User: The target is a thioredoxin-like fold domain-containing protein from the Terrabacteria group.

Target sequence: MSKIRVEAFVSIPPCSGGVAVKRLLKEIEAEYGDKVEIVYHTGPDDPAWEQYAITNAPGMVIGDLVKIVGLAPSKESLVGALREAGLE

Starting nanobody, numbered sequentially along the chain: QVQLQESGGGLVQAGGSLRLSCAASAALVRLLSVGWYRQAPGKERAAAAAADIDGFTLAADSVKGRFTISRDNAKNTVYLQMNSLKPEDTAVYYCAAFDLAYPHTLYWGQGTQVTVSS

Co-folded model of the target and the binder:
Amino acid sequence: MSKIRVEAFVSIPPCSGGVAVKRLLKEIEAEYGDKVEIVYHTGPDDPAWEQYAITNAPGMVIGDLVKIVGLAPSKESLVGALREAGLE
Amino acid sequence: QVQLQESGGGLVQAGGSLRLSCAASAALVRLLSVGWYRQAPGKERAAAAAADIDGFTLAADSVKGRFTISRDNAKNTVYLQMNSLKPEDTAVYYCAAFDLAYPHTLYWGQGTQVTVSS
Repeated sequence: MSKIRVEAFVSIPPCSGGVAVKRLLKEIEAEYGDKVEIVYHTGPDDPAWEQYAITNAPGMVIGDLVKIVGLAPSKESLVGALREAGLE
Repeated sequence: QVQLQESGGGLVQAGGSLRLSCAASAALVRLLSVGWYRQAPGKERAAAAAADIDGFTLAADSVKGRFTISRDNAKNTVYLQMNSLKPEDTAVYYCAAFDLAYPHTLYWGQGTQVTVSS
């Protein structure tokens, strides 16, 4: 079973929402690190923004299933999205 | 409002190093994040690297492993250490920051020229 991939989209420099997403993902990495792979996308010239239709920071795509744009989700919502993507 | 002043640019041979400084008019603890952009001649301004208030760093793929950000809170200054410089790193480098007091405004410095000769 491969790790669940989380694509995170933050501006350079990160706004308050981007810092909140980063803080949340560090918590997730600490709890589920062997089951989750987190990839950060920065700057408007990274093609992943267009590929996933992320219109503004912050953004997250969880397991290619759940897309969150414009704010950091609650931890409960993020864990729920991870479970939909196959987390225990 | 925060004011940002870059310094440390100059002419360097390929393979060399430079350290850029971004001096802030306010205590760094009031800055949510600080980043560096660069603009090469005839090109759009592009993100290079950033650090947030927690010390988390982000970098564009083109500079990853070569550029390092650090902060000196006593001097209200953020540094960009640029190593293994290439001619394609030639650009005007701009410091940019979000201030917690004005969270919707990205503040920019004036820019400092970096020229890397082959």

Expert: All structures and binding outcomes here are computed predictions, and none is an experimental measurement.

User: What do D54Y and A97S do to the starting nanobody, our template?

Expert: They bring a large predicted loss. In the template, binder D54 in CDR2 forms salt bridges with target K22 and R23, while A97 in CDR3 only grazes target P13. The mutant cannot be placed reliably. Removing an acid beside a basic helix is a plausible cause, though A97S may contribute.

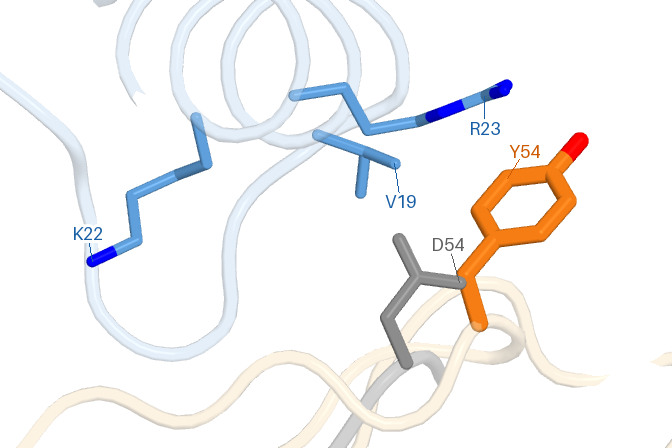
Binder D54Y is shown with the old side chain gray, the new one orange, and target V19, K22 and R23 blue. Only one of the repeated predictions is pictured each time, with dashes for its possible hydrogen bonds; the text counts only contacts that most of the models share.

User: What about S33N with I53A?

Expert: This mutant scores far below the template. Binder S33 in CDR1 lies against target P13 and P14 and hydrogen-bonds to the P14 backbone, while I53 in CDR2 hardly reaches target R23. No dependable pose emerges, but asparagine may be too large for the serine's place.

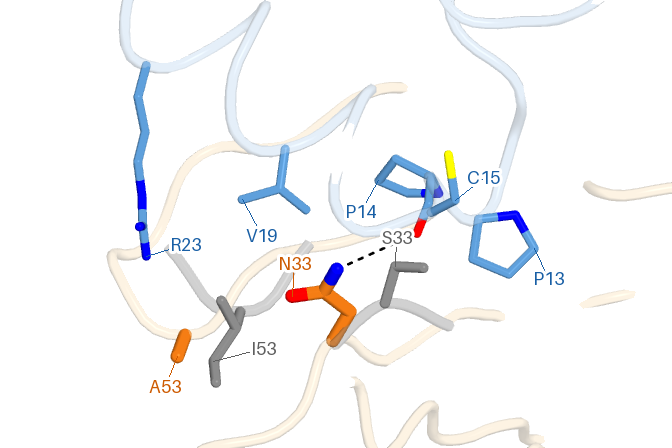
Binder S33N and I53A appear with target P13, P14 and R23.

User: And A50G alone?

Expert: Computed binding goes up, and this becomes the template. Binder A50 in CDR2 rests on target I12 and P13, whereas glycine only brushes I12. Binder D52 also loses contact with target V19, and binder L58 with target Y40. Lost contacts do not explain a gain, but removing the methyl group may give the target loop room to settle.

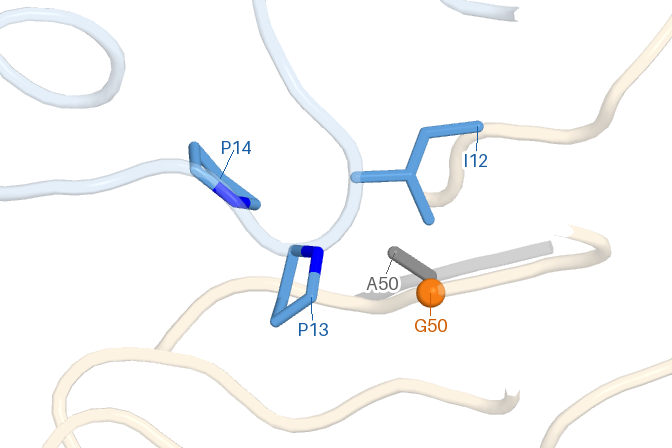
Binder A50G is drawn beside target I12, P13 and P14.

User: How do F98G and Y102R in CDR3 fare?

Expert: They are predicted to destabilize the complex. The ring of binder F98 covers target P13, P14 and C15, while glycine scarcely meets P13. Binder L32 also comes away from target C15, S16 and V19. Position 102 has no lasting contact in either form, so the missing ring is the likelier cause.

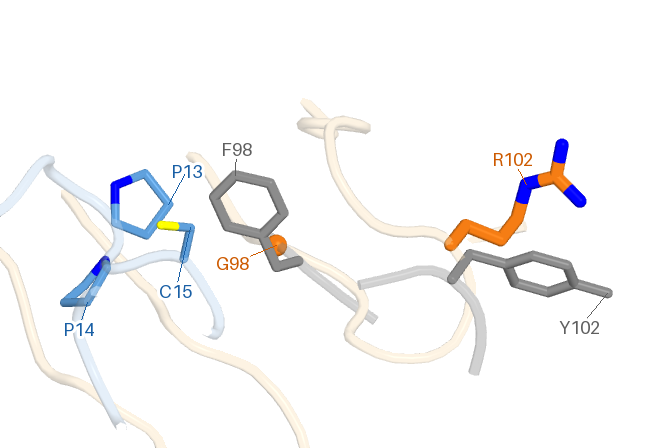
Binder F98G and Y102R are shown with target P13, P14 and C15.

User: What happens with G50R and F98M?

Expert: Computed binding drops sharply, and the mutant has no trustworthy pose. Arginine may crowd target I12 where glycine leaves space, and methionine lacks the flat ring that lies against target P13, P14 and C15. Either could be responsible.

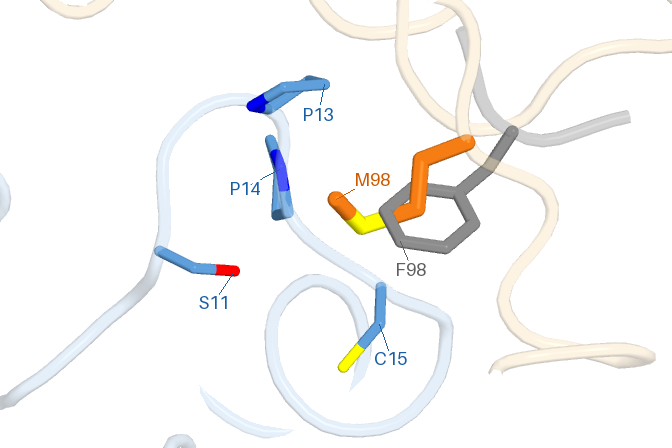
Binder F98M is laid onto the template's pose near target P13, P14 and C15.

User: And L58W with A96G?

Expert: The pair is predicted to be very damaging. Binder L58 in CDR2 nestles among target V10, I12, P14 and T42, and A96 in CDR3 just reaches target P13. The mutant's placement is uncertain. Tryptophan may overfill the leucine's space, though glycine could also loosen the base of CDR3.

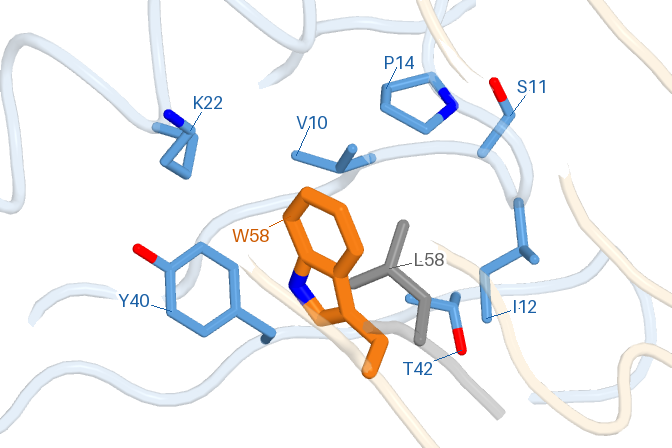
Binder L58W appears among target V10, I12, P14 and T42.

User: What do G50L and D54L give?

Expert: A large predicted loss, with the nanobody in a different pose. Binder L50 now meets target L71 rather than I12, and binder L54 lies on target G80, A81 and E84, without the aspartate's salt bridges to K22 and R23. Added bulk and lost charge may together disfavor the original site.

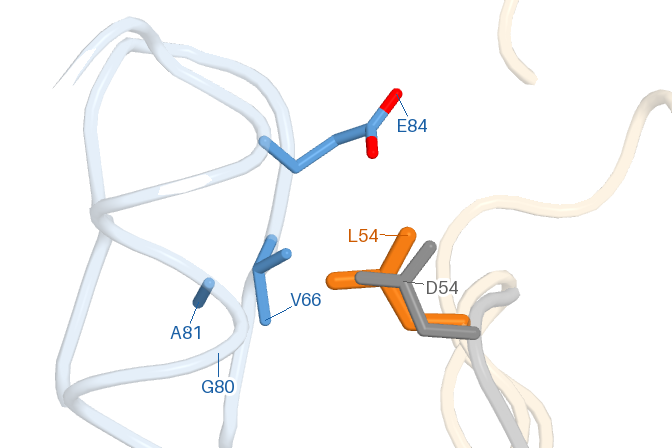
Binder D54L is shown near target G80, A81 and E84, with the old binder laid onto the new pose.

User: How about F56W and F98Y?

Expert: These are predicted to stabilize the complex, and both enter the template. In CDR2, binder F56 contacts target K22, K26 and Y40; tryptophan gives up K26 and adds V10 and T42. Binder Y98 keeps the phenylalanine's contacts with target P13, P14 and C15. The broader ring at 56 may cover the target's strands better, but neither mutation is tested alone. Elsewhere, binder D52 gains contact with target P14, binder D52 and D54 lose their salt bridges to target K22, and binder Y37 leaves target I12.

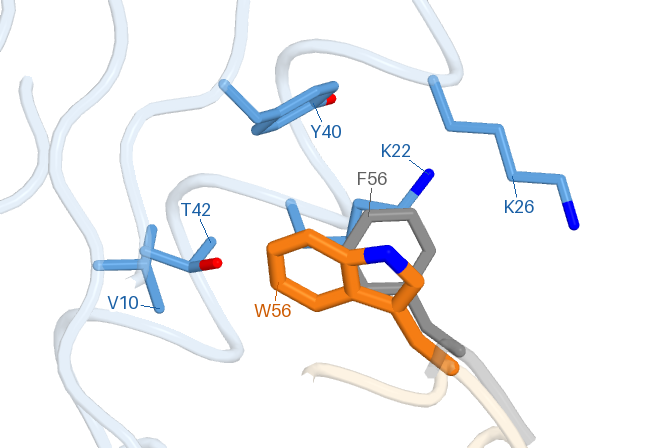
Binder F56W is drawn with target V10, K22, K26, Y40 and T42.

User: What follows from D52G and Y98F?

Expert: Computed binding falls steeply, leaving no reliable pose. In the template, binder D52 in CDR2 touches target P14, and binder Y98 covers P13 through C15. Phenylalanine makes the same contacts in earlier templates, so suspicion falls on D52G, which removes an acid near the basic helix and may make CDR2 more flexible.

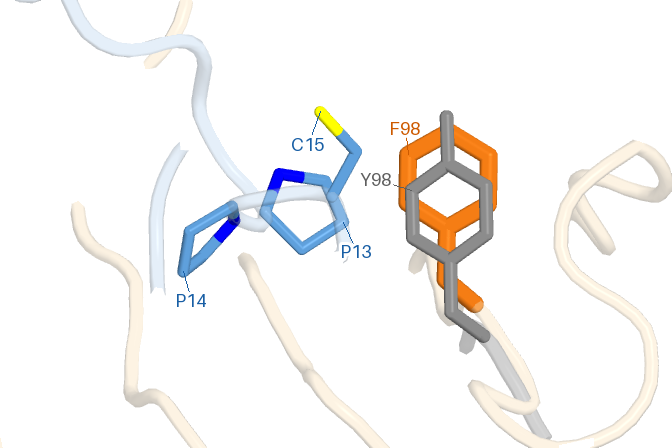
Binder Y98F appears against target P13, P14 and C15.

User: What does V34I in CDR1 do?

Expert: It is predicted to be tolerated, scoring about level with the template, which keeps V34. Either side chain only skims target P13. A new hydrogen bond from binder S62 to target D45 brings no evident benefit.

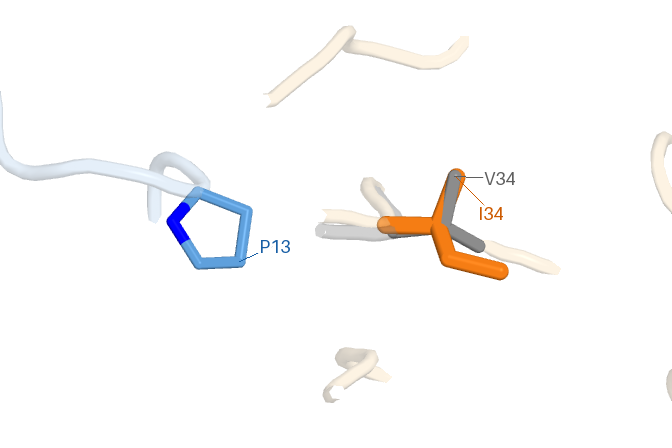
Binder V34I is shown near target P13.

User: And G50F?

Expert: It scores far below the template. Where glycine hardly touches target I12, phenylalanine presses on I12, P13 and P14. Binder D52 leaves target P14, and binder D52 and D54 regain salt bridges to target K22. Added contact is thus no guarantee of a predicted gain: the ring probably occupies space that the target loop needs.

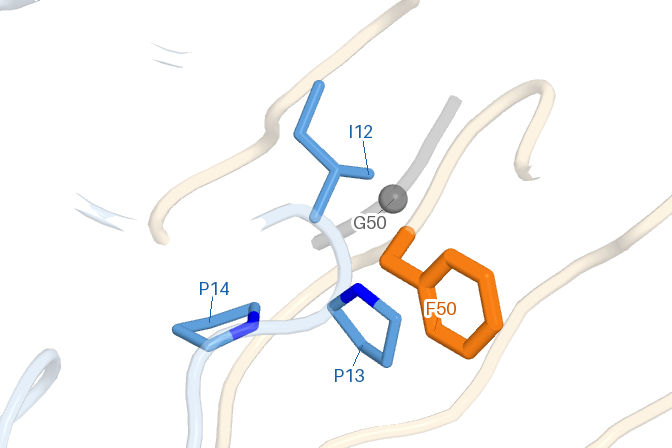
Binder G50F is drawn with target I12, P13 and P14.

User: What about V29S with A96L?

Expert: This is a predicted gain, and the mutant becomes the template. Binder L96 rests against target P13, which alanine barely reaches, while position 29 in CDR1 has no steady contact before or after. Binder D52 and D54 recover their salt bridges to target K22, although binder S33 slips off target P13. Leucine plausibly fills a gap beside the proline, but V29S may help indirectly.

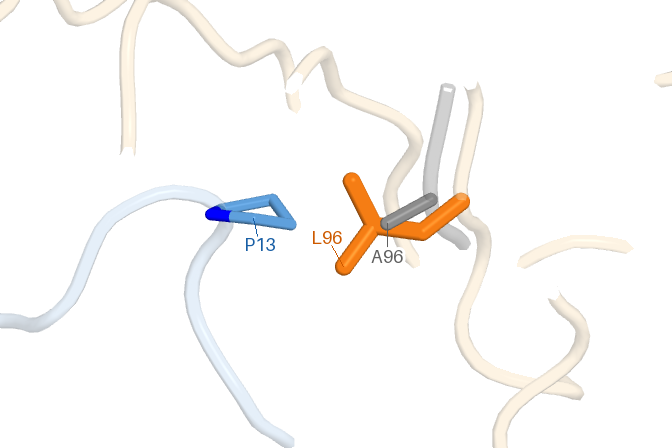
Binder A96L appears beside target P13.

User: How does G50S compare?

Expert: Computed binding goes down. Serine sits against target P13, where glycine only grazes I12 and P13. Binder L58 loses target P14, while binder H104 picks up target S16. Even a small side chain at 50 seems to interfere with how the target loop sits.

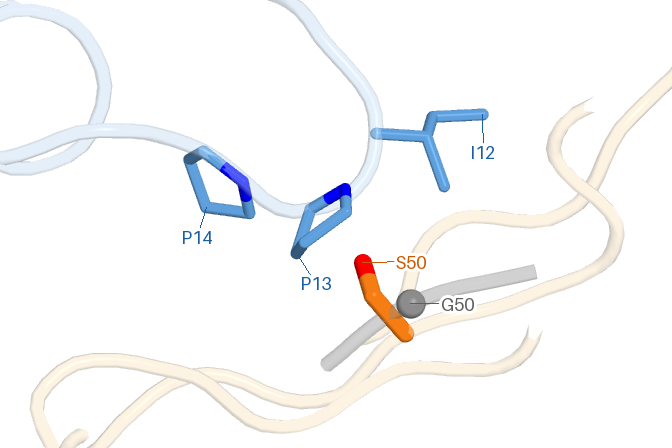
Binder G50S is shown with target I12, P13 and P14.

User: And A51I with L58V, both in CDR2?

Expert: They are predicted to be advantageous and are carried into the template. Binder V58 keeps the leucine's contacts with target I12, P14 and T42, and neither residue at 51 steadily touches the target. The backbone of binder A59 gains a hydrogen bond to target T42, although binder D61 now lies near the like-charged target D45 and D46. The shorter valine may allow a closer approach, or I51 may brace CDR2.

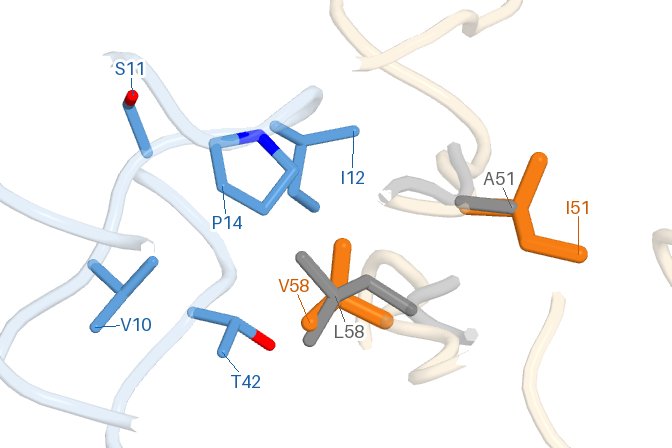
Binder L58V and A51I are drawn with target I12, P14 and T42.

User: What do S33T and D54Y do?

Expert: They are predicted to destabilize the complex severely. Binder T33 retains the hydrogen bond to the target P14 backbone. Binder Y54 lies on target V19 and R23 but cannot replace the salt bridges to K22 and R23. Binder D52 also loses target V19 and K22, and binder L32 loses target C15. Lost charge pairing is a likely cause, though the threonine's extra methyl may matter too.

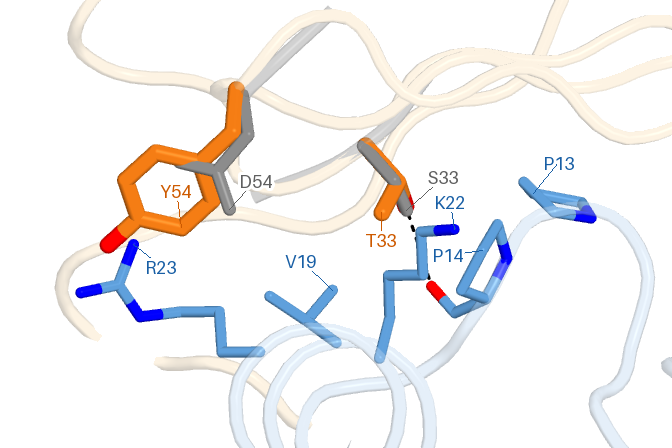
Binder S33T and D54Y appear with target P14, V19, K22 and R23.

User: How about A59K and L96Y?

Expert: The mutant scores below the template. Binder K59 in CDR2 keeps the backbone hydrogen bond to target T42. Binder Y96 stays on target P13 and adds a hydrogen bond to the I12 backbone, while binder P103 parts from target S16. The contacts do not clearly explain the result, though the larger ring may displace CDR3.

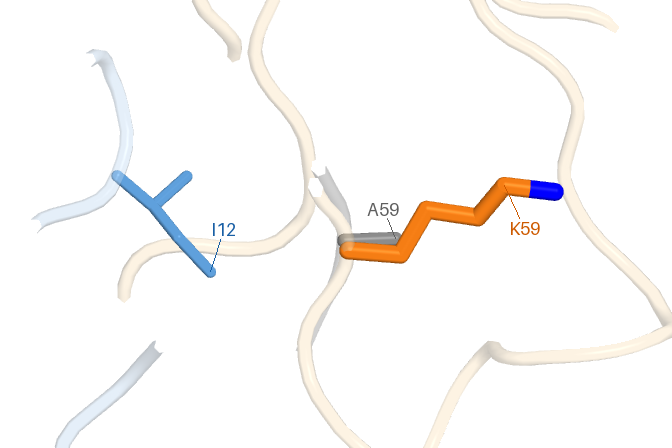
Binder A59K is shown with target I12.

User: And G35A with L96S?

Expert: That is a predicted loss. Binder S96 no longer holds the leucine's contact with target P13, although A35 in CDR1 and framework Y37 now lean on that proline. Binder P103 loses target S16. The new contacts apparently do not make up for the leucine, or A35 itself crowds the loop.

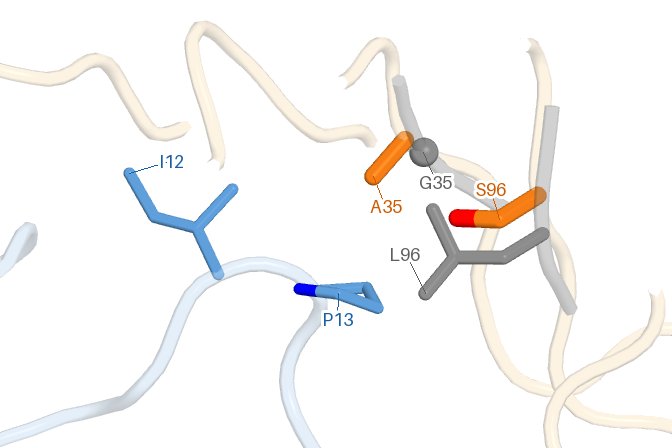
Binder G35A and L96S are drawn beside target I12 and P13.

User: What happens with S33N and D54E?

Expert: Computed binding goes down a long way. Yet binder N33 still hydrogen-bonds to the target P14 backbone, and binder E54 still pairs with target K22 and R23. What disappears is the packing of binder L32 against target C15, S16 and V19. One or both longer side chains may keep their partners at the cost of pushing CDR1 away.

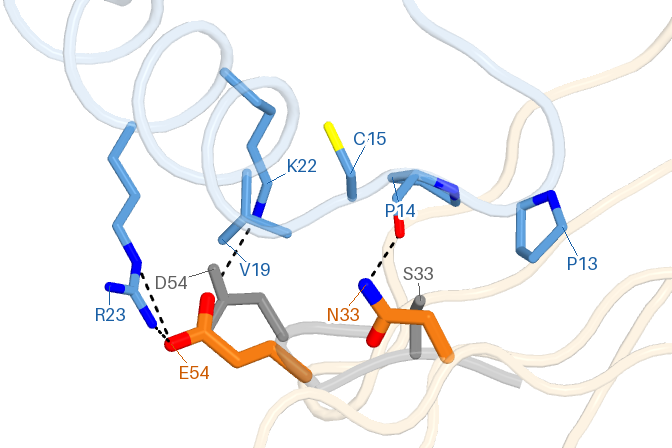
Binder S33N and D54E appear with target P14, C15, V19, K22 and R23.

User: What about D54W with A59S?

Expert: The pair is predicted to be highly damaging. Binder W54 lies against target R23 without the aspartate's salt bridges, and binder D52 loses its own bridge to target K22. Binder S59 preserves the backbone hydrogen bond to target T42, which points to position 54 as the likelier cause.

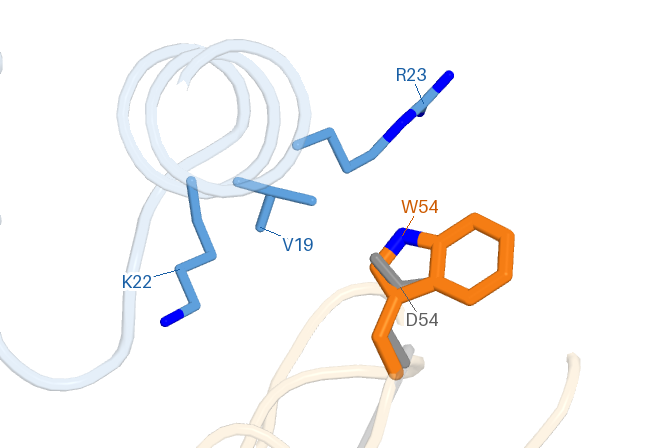
Binder D54W is shown near target V19, K22 and R23.

User: Which design comes out best overall?

Expert: The template carrying V29S, A50G, A51I, F56W, L58V, A96L and F98Y. It scores far above the starting nanobody, and its interface is predicted with confidence.

Final sequence: QVQLQESGGGLVQAGGSLRLSCAASAALSRLLSVGWYRQAPGKERAAAAGIDIDGWTVAADSVKGRFTISRDNAKNTVYLQMNSLKPEDTAVYYCLAYDLAYPHTLYWGQGTQVTVSS

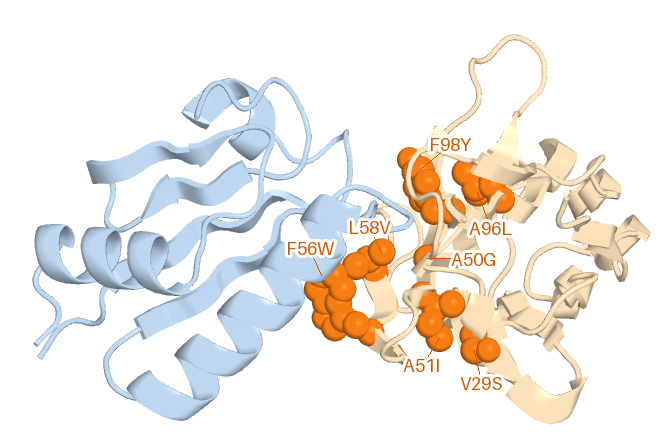
The final complex is shown with the target pale blue, the binder pale orange, and side chains that differ from the start as orange spheres.

User: What does this target want from a binder?

Expert: The predictions favor a largely nonpolar cradle for the target loop from I12 to C15. An aromatic ring at binder 98 covers target P13, P14 and C15, a leucine at 96 meets P13, and framework A47 meets I12. Serine at binder 33 hydrogen-bonds to the P14 backbone. The loop also seems to need empty space, since single mutations at binder 50 put glycine above alanine and serine, and far above phenylalanine.

Along the target helix, they favor binder L32 against S16 and V19, and aspartates at binder 52 and 54 facing the basic K22 and R23. The bridge from binder D54 to target R23 persists in every template, whereas those to K22 come and go. Toward the strands, they favor a broad ring at binder 56 over target V10 and Y40, a compact aliphatic residue at 58, and the backbone of 59 within hydrogen-bonding reach of target T42.

The predictions argue against any side chain at binder 50. They also disfavor replacing D52 or D54, enlarging 33 or 58, removing the ring at 98, and putting a tiny or aromatic residue at 96, although these warnings rest on paired mutations and are less certain.